Reshaping a minibinder for an Actinomyces acetyltransferase

The starting design is a 70-residue minibinder with a leading loop and three helices. Its target is the dihydrolipoyllysine-residue acetyltransferase (E2) subunit of Actinomyces acetoin dehydrogenase.

Target sequence: MPDRRYPDGHTVHTRDGSGPGIVLLNGCALAAVGWDEVIAALPGRRIIAVDRPGRRGTSCTALPTLAGETRFLADLLRQTGRGPVIVVAHSMAAFQAEALARTRPGLVAGVVLVDPAVTAGSRVRGRIGAELAWRAADLLLGHELVRRPVARIWRRGLKAQTVRPELIDTSRWRQTWASRQSLAAGTAEWMAFPAQAAELERLREAQKAPAPVGAVIVEAPPPVPLVEAAVLHASFAATRLRRLPGCRHLTMVDAPDQVAEEIRLAAEASAAQAPGAVRAD

Starting design: MPFYGFSSYYAEMLIEFIEALLKFMKKNKGNPKLKIAALIVILAFMGNLSDDEQKKVIKRFEKLLKESKK

Predicted structure:
């Protein structure tokens, strides 16, 4: 798949195809490699897979914000000018999918949430303090006595989140946990998590109406707790739940065909409702 | 058993990261710049933890302090 590097460190991988574009957003400290088998299960579809800064030889130079990540996606999609997309988001990236659908509804035809994060369960840190902590973490990751244990812990954590742990040691996956740049980026995203969740909560409070699109929630065990599930289902105009009991948190790795099936169904549903070029008159 | 959502999944890993940084600080007593950087990161990770998880980190920190007196 051809790719394009952006000045801020994003790398966008594209494959041309038919139907609405399918935007693939990886969760915290992960990379677009997690979508490899989902992409292979969507032949002929238009794919837009995003690697955030710190992947593909780029560096993360700032804490990611929800507004900033949403703006990047909105600018990217407007530049293509090819109509609204299906946004597919794993875990923490669910915040981006909802924020984009709420703030730029004309860009989003549907949402697929893969084992989504719903709340942070933690305190929000001030922006200056978070940026200082990020600089300190980046300094420390320059030392092998810090980097090696951090990489080992992250590698072990990734393995625990999939029924296919052998993939984590492949050369493609090693890039997510072995490089200083990937570990620094993942740390920045972890430090940004509470602020992004809080930013989304403020957006929900300001816009009492749900995001004006349908969402499919693909859920690995255990199920989302009742209160959090109510928040998630109230956040979109319509929701449908797909449970995948044989999966863990890396659900798109564990069940790529079933995730691809839900993406295809969302794309077909949006095409039937959209005023496409054939029906634009 | 994994919890649903990002914060519950990563809490155990954040505790392990904090523990690794505490051990790094113990090994680097002669380098205050690195110790200050490690402390800053530990405090930032504490903010991502629940009150119960923060109590676990505090207990591990107290244990490390006891071991450093030997």
């Amino acid at each position: 798949m051809p790719d394009r590097r952006y000045p801020d460190g994003h790398t966008v991988h594209t494959r041309d195809g038919s139907g609405p574009g399918i935007v693939l957003l990886n969760g915290c400290a992960l990379a677009a490699v997690g979508w490899d088998e989902v992409i292979a299960a969507l032949p002929g579809r238009r794919i837009i897979a995003v690697d955030r800064p710190g992947r593909r030889g780029t560096s993360c130079t700032a804490l990611p914000t929800l507004a900033g990540e949403t703006r990047f996606l909105a600018d990217l999609l407007r530049q293509t000018g090819r109509g609204p997309v299906i946004v597919v988001a794993h875990s923490m990236a669910a915040f981006q999918a909802e924020a984009l659908a709420r703030t730029r509804p004309g860009l989003v035809a549907g949402v697929v949430l893969v084992d989504p994060a719903v709340t942070a369960g933690s305190r929000v840190r001030g922006r200056i303090g978070a940026e200082l902590a990020w600089r300190a973490a980046d300094l420390l990751l320059g030392h092998e006595l810090v980097r090696r244990p951090v990489a080992r812990i992250w590698r072990r954590g990734l393995k625990a989140q999939t029924v296919r742990p052998e993939l984590i040691d492949t050369s493609r996956w090693r890039q997510t946990w072995a490089s200083r740049q990937s570990l620094a980026a993942g740390t920045a995203e972890w430090m940004a998590f509470p602020a992004q969740a809080a930013e989304l909560e403020r957006l929900r409070e300001a816009q009492k109406a749900p995001a004006p699109v349908g969402a499919v929630i693909v859920e690995a065990p255990p199920p989302v707790p009742l209160v959090e599930a109510a928040v998630l289902h109230a956040s979109f105009a319509a929701t449908r739940l797909r449970r995948l009991p044989g999966c863990r948190h890396l659900t798109m790795v564990d069940a790529p065909d079933q995730v691809a099936e839900e993406i295809r169904l969302a794309a077909e549903a949006s095409a039937a409702q959209a005023p496409g070029a054939v029906r634009a008159d | 058993m994994p919890f649903y959502g990002f914060s519950s999944y990563y809490a155990e890993m954040l505790i392990e990261f904090i523990e690794a940084l505490l051990k790094f600080m113990k090994k680097n007593k002669g380098n205050p710049k690195l110790k200050i950087a490690a402390l800053i990161v530990i405090l930032a990770f504490m903010g991502n933890l629940s009150d119960d998880e923060q109590k676990k980190v505090i207990k591990r920190f107290e244990k490390l302090l006891k071991e450093s007196k030997k």

The binder's loop rests near target Asp115, Trp190 and Pro222. Its first helix lies along target Ile153 and Trp154, with binder Glu16 pairing with target Arg156, and its second covers a hydrophobic stretch from target Leu132 to Leu140. All structures and binding effects here, however plausible, are computed predictions and not measurements. Mutations are always in the binder, and the residues they touch belong to the target.

Phe6 sits against target Cys28, Trp190 and Phe193, and Tyr10 against Trp154 and Trp190. With Phe6Lys and Tyr10Glu, is the binder expected to hold on as well as before?

Prediction: Yes, and even better. This design becomes the reference, the best so far, on which further mutations are built and judged. The binder shifts, and Lys6 forms a salt bridge with Asp115 and hydrogen bonds to the backbone of Ala220 and Pro222. Glu10 pairs with Arg123 and hydrogen-bonds to Trp190. Matching charges probably helps, though neither mutation can be credited alone.

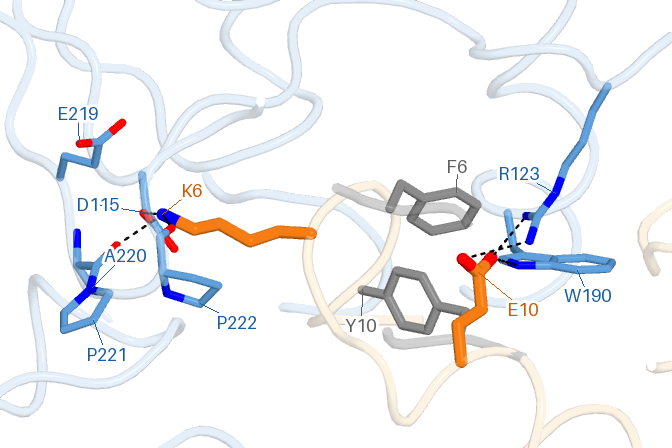
Phe6Lys and Tyr10Glu near target Asp115, Arg123, Trp190 and Pro222, with old side chains gray, new ones orange and target residues blue. The close-ups each come from a single predicted structure, whose polar contacts are dashed; a bond that most other predictions lack is treated as absent in the text.

Tyr4 now leans on Trp190 and Phe193. Is Tyr4Phe a neutral change for predicted binding?

Prediction: Yes, about neutral, and the reference stands. Phe4 moves to Trp154 and Gly157, its backbone hydrogen-bonding to Gln161. The tyrosine hydroxyl appears dispensable.

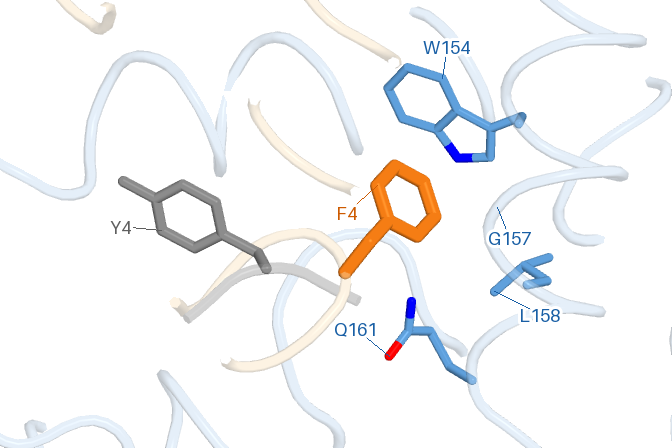
Tyr4Phe with target Trp154, Gly157, Leu158 and Gln161.

Ser7 has no lasting partner, while Phe24 covers Leu140, Leu145 and Val146. Is a design with Ser7Ala and Phe24Leu predicted to bind worse than the reference?

Prediction: Yes, worse, so both are dropped. Ala7 only grazes Gln161, and Leu24 meets His143, Leu145 and Val146. Leucine may fill this patch less well than a ring, although losing the serine could also matter.

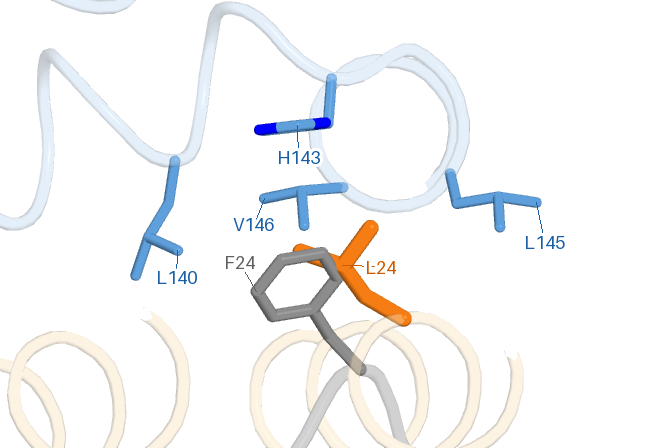
Phe24Leu with target Leu140, His143, Leu145 and Val146.

What happens to modelled binding when Tyr4Glu replaces the ring beside Trp190 and Phe193 with an acid?

Prediction: Binding probably stays level, and the reference is unchanged. Glu4 merely brushes Pro222, suggesting that the ring's packing contributes little.

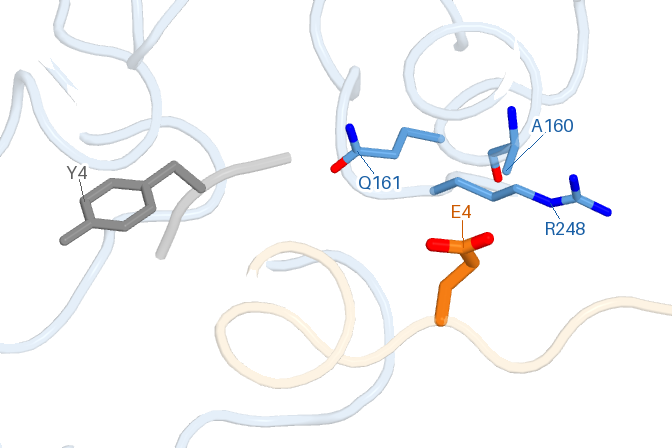
Tyr4Glu with target Ala160, Gln161 and Arg248.

Phe17, in the first helix, presses on Val150, Ile153 and Trp154. In computed binding, is Phe17Ile an improvement or a regression?

Prediction: An improvement, and the new reference. Ile17 rests on Ile153, and binder Leu21 reaches Val146. A smaller hydrophobic side chain may let the helix settle more comfortably.

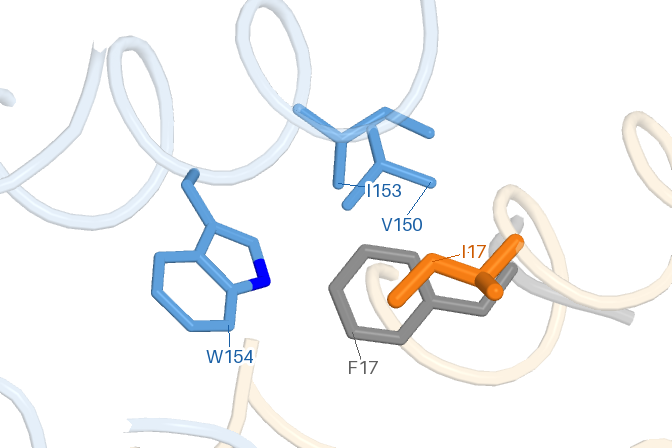
Phe17Ile with target Val150, Ile153 and Trp154.

Glu12 makes no regular contact, and Asn48, ending the second helix, touches Trp190. Suppose Glu12Gln and Asn48Leu are present. Would we expect a poorer binder?

Prediction: No, a better one, and both carry forward. Leu48 lies against Pro194, while Gln12 remains unengaged. The pose shifts, bringing binder Met13 onto Trp190 but breaking Glu10's bonds to Arg123 and Trp190. Leucine plausibly suits the nonpolar proline ring, though removing a charge at position 12 may contribute.

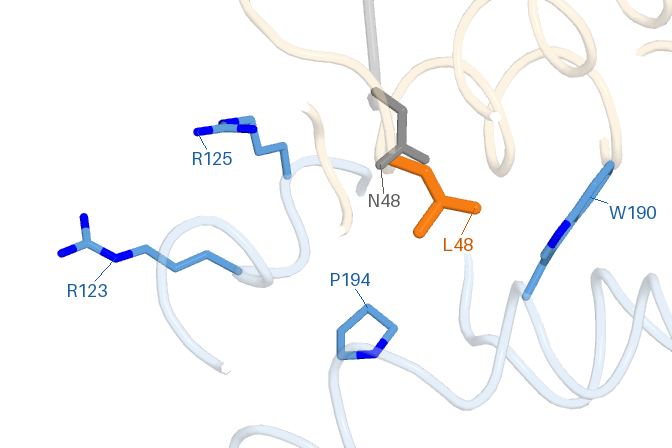
Asn48Leu with target Arg123, Arg125, Trp190 and Pro194.

Leu14 touches Trp190, and Phe45 spans Thr187, Trp190 and Met191. With Leu14Ile and Phe45Leu, does the modelled binder hold on as well as before?

Prediction: Yes, about as well, so the reference stays. Both new side chains meet Trp190. Leu45 covers less surface, but the binder moves and recovers the Glu10 salt bridge to Arg123, perhaps offsetting that loss.

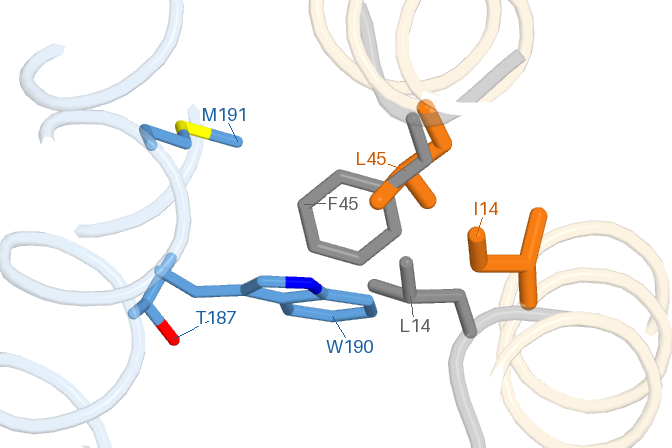
Phe45Leu and Leu14Ile with target Thr187, Trp190 and Met191.

In the reference, Glu10 skims Gln161, Trp190 and His249, and Phe24 meets Leu145 and Val146. Ala37 sits on Ala136 and Leu140, and Ile40 on Leu132, Ala133 and Ala136. Are Glu10Asp, Phe24Tyr, Ala37Asp and Ile40Glu together neutral for predicted binding?

Prediction: No, they are strongly detrimental, and none is kept. In a shifted pose, Asp10 touches Trp190 and Tyr24 hydrogen-bonds to His143. Asp37 lies against Ala136 and Leu140, while Glu40 hardly reaches Leu132 and Ala133. Acids on this hydrophobic stretch are a likely cause, since charges are costly to pull from water, but the four effects cannot be separated.

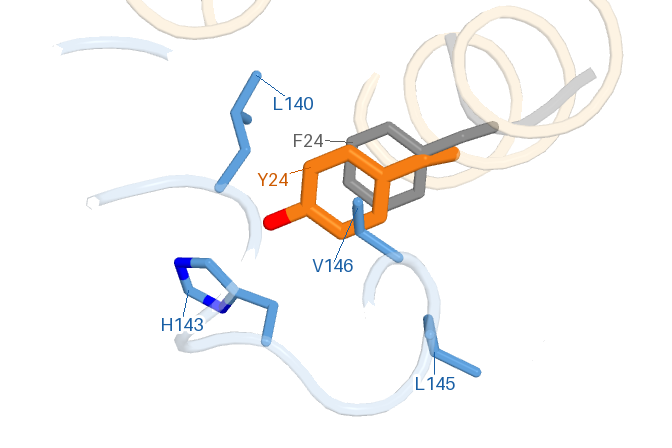
Phe24Tyr with target Leu140, His143, Leu145 and Val146.

Tyr4 and Leu14 both contact Trp190, Ala20 lightly touches Pro149 and Ile153, and Ala37 faces Ala136 and Leu140. Is a design with Tyr4Val, Leu14Ile, Ala20Val and Ala37Gln predicted to bind worse than the reference?

Prediction: No, it is better, and all four enter the reference. Val4 meets Phe193 and Val20 sits against Pro149, while Ile14 and Gln37 keep their predecessors' partners. The binder repositions, and Glu10 regains its bonds to Arg123 and Trp190. Those bonds and fuller packing at position 20 may explain the gain, which belongs to the group.

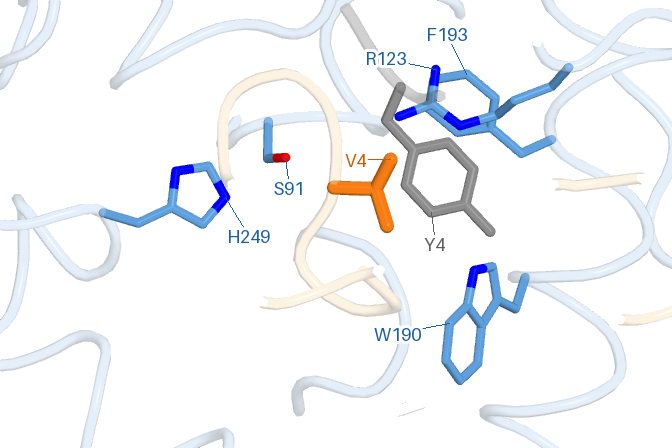
Tyr4Val with target Ser91, Arg123, Trp190, Phe193 and His249.

Neither Ser7 in the loop nor Lys66 in the third helix consistently reaches the target. What happens to computed binding with Ser7Asn and Lys66Glu?

Prediction: It probably stays level, and neither is adopted. Asn7 hydrogen-bonds to Gln161, and Glu66 finds no partner. The new bond may simply replace one with water.

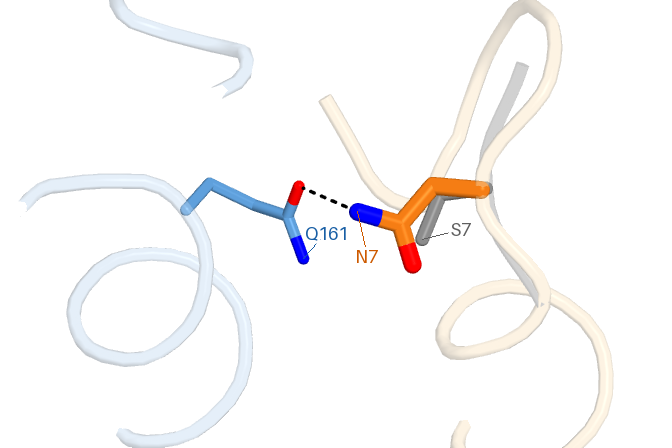
Ser7Asn with target Gln161.

Val41 rests on Ala136 and Ala137, and Leu48 on Arg123, Trp190 and Pro194. In predicted binding, is Val41Leu with Leu48Gln an improvement or a regression?

Prediction: Neither; it performs on par, and the reference remains. Leu41 contacts Ala133, Ala137 and Leu140. Gln48 stays on Pro194 and hydrogen-bonds to the backbone of Trp190. Both seem tolerated, although opposing effects could cancel.

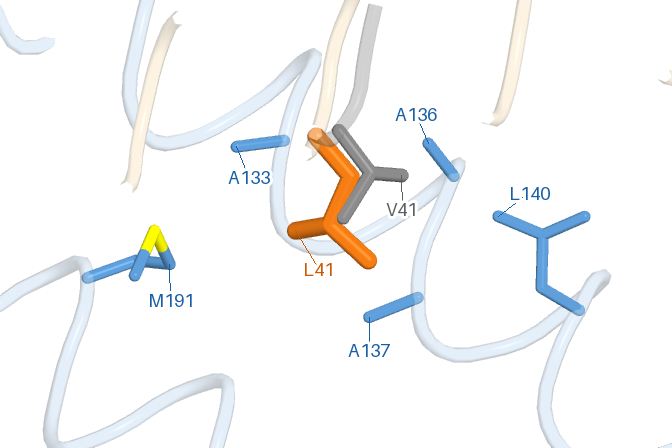
Val41Leu with target Ala133, Ala136, Ala137 and Leu140.

Suppose Val41Asn and Phe45Leu replace the valine on Ala136 and Ala137 and the ring on Trp190 and Met191. Would we expect a poorer binder?

Prediction: Yes, a poorer one, and it is set aside. Asn41 touches Ala137 and hydrogen-bonds to the backbone of Ala133, while Leu45 loses regular contact. Since Phe45Leu is tolerated in an earlier design, suspicion falls on polar asparagine in a nonpolar site, though Leu45's detachment here may also count.

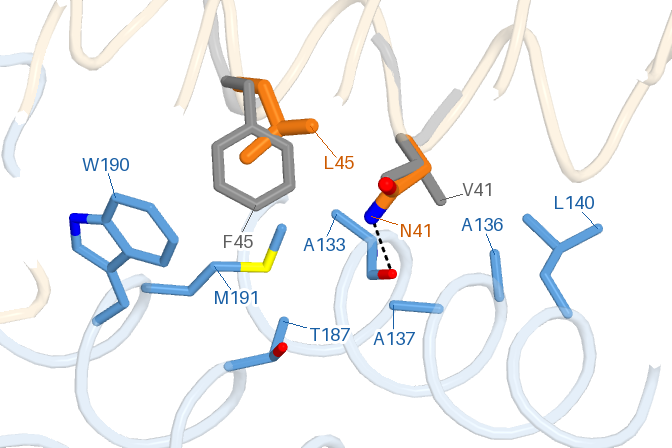
Val41Asn and Phe45Leu with target Ala133, Ala137, Trp190 and Met191.

Glu10 bonds to Arg123 and Trp190, while Ser50 just reaches Ser122. With Glu10Leu and Ser50Val, is the binder expected to hold on as well as before?

Prediction: No, it holds on less well, and both are discarded. Leu10 still lies on Trp190, and Val50 grazes Arg123. Leucine can make neither the salt bridge nor the hydrogen bond, which is the likeliest explanation.

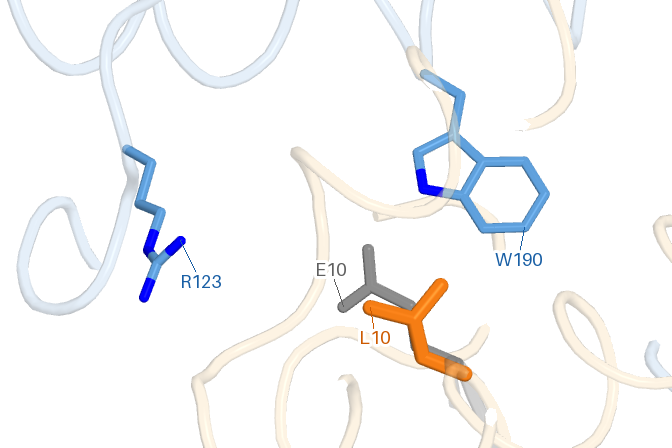
Glu10Leu with target Arg123 and Trp190.

Leu21 lightly contacts Leu140 and Val146, and Val41 sits on Ala136 and Ala137. Are Leu21Lys and Val41Ile together neutral for modelled binding?

Prediction: No, they are severely detrimental, and the reference stands. The binder cannot be placed reliably, so no contacts explain the result. Lysine beside hydrophobic residues seems a likelier culprit than the modest step from valine to isoleucine, but that is an inference.

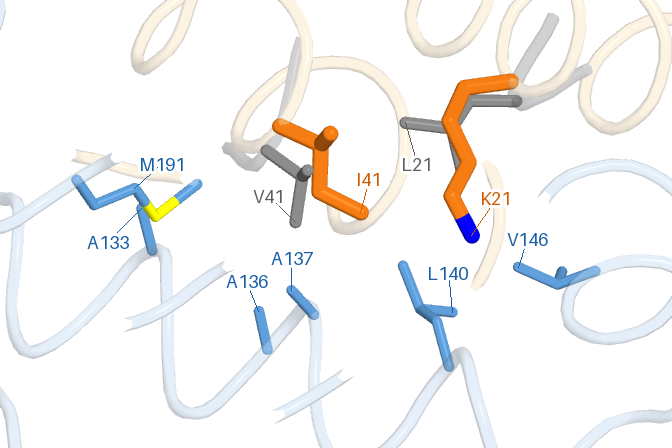
Val41Ile and Leu21Lys laid onto the reference pose, with target Ala136, Ala137, Leu140 and Val146.

The best design overall carries Tyr4Val, Phe6Lys, Tyr10Glu, Glu12Gln, Leu14Ile, Phe17Ile, Ala20Val, Ala37Gln and Asn48Leu. It is predicted to bind far better than the start, with a confidently modelled interface.

Final design: MPFVGKSSYEAQMIIEIIEVLLKFMKKNKGNPKLKIQALIVILAFMGLLSDDEQKKVIKRFEKLLKESKK

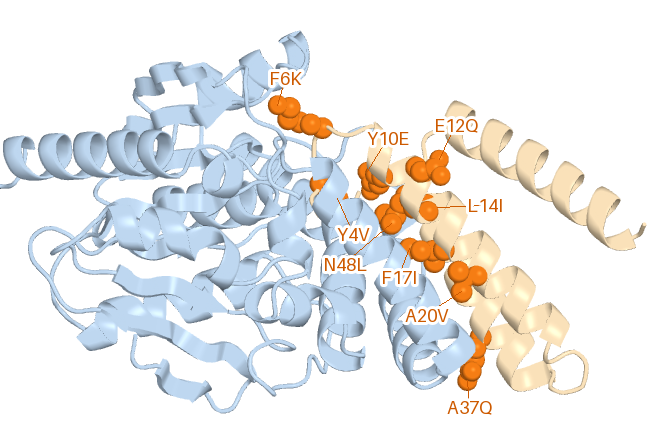
The final complex, with the target pale blue, the binder pale orange and side chains that differ from the start as orange spheres.

For this target, the predictions favor matched charges beside a broad hydrophobic face. Binder Lys6 pairs with target Asp115, Glu10 with target Arg123, and the unvaried Glu16 with target Arg156. Nonpolar binder residues at 13, 14, 17, 45 and 48 gather around target Trp190, with isoleucine preferred to phenylalanine at 17. Binder Val20, Phe24, Ile40 and Val41 cover the hydrophobic surface from target Leu132 to Pro149. Binder position 4 accepts varied chemistry, and glutamine is tolerated at 37 and 48.

The predictions disfavor designs that trade Glu10 for leucine, shrink Phe24, put asparagine at 41, or bring charge to 21, 37 or 40. Each warning comes from combined mutations, but together they suggest placing charges where the target offers a partner and keeping them off its hydrophobic patches.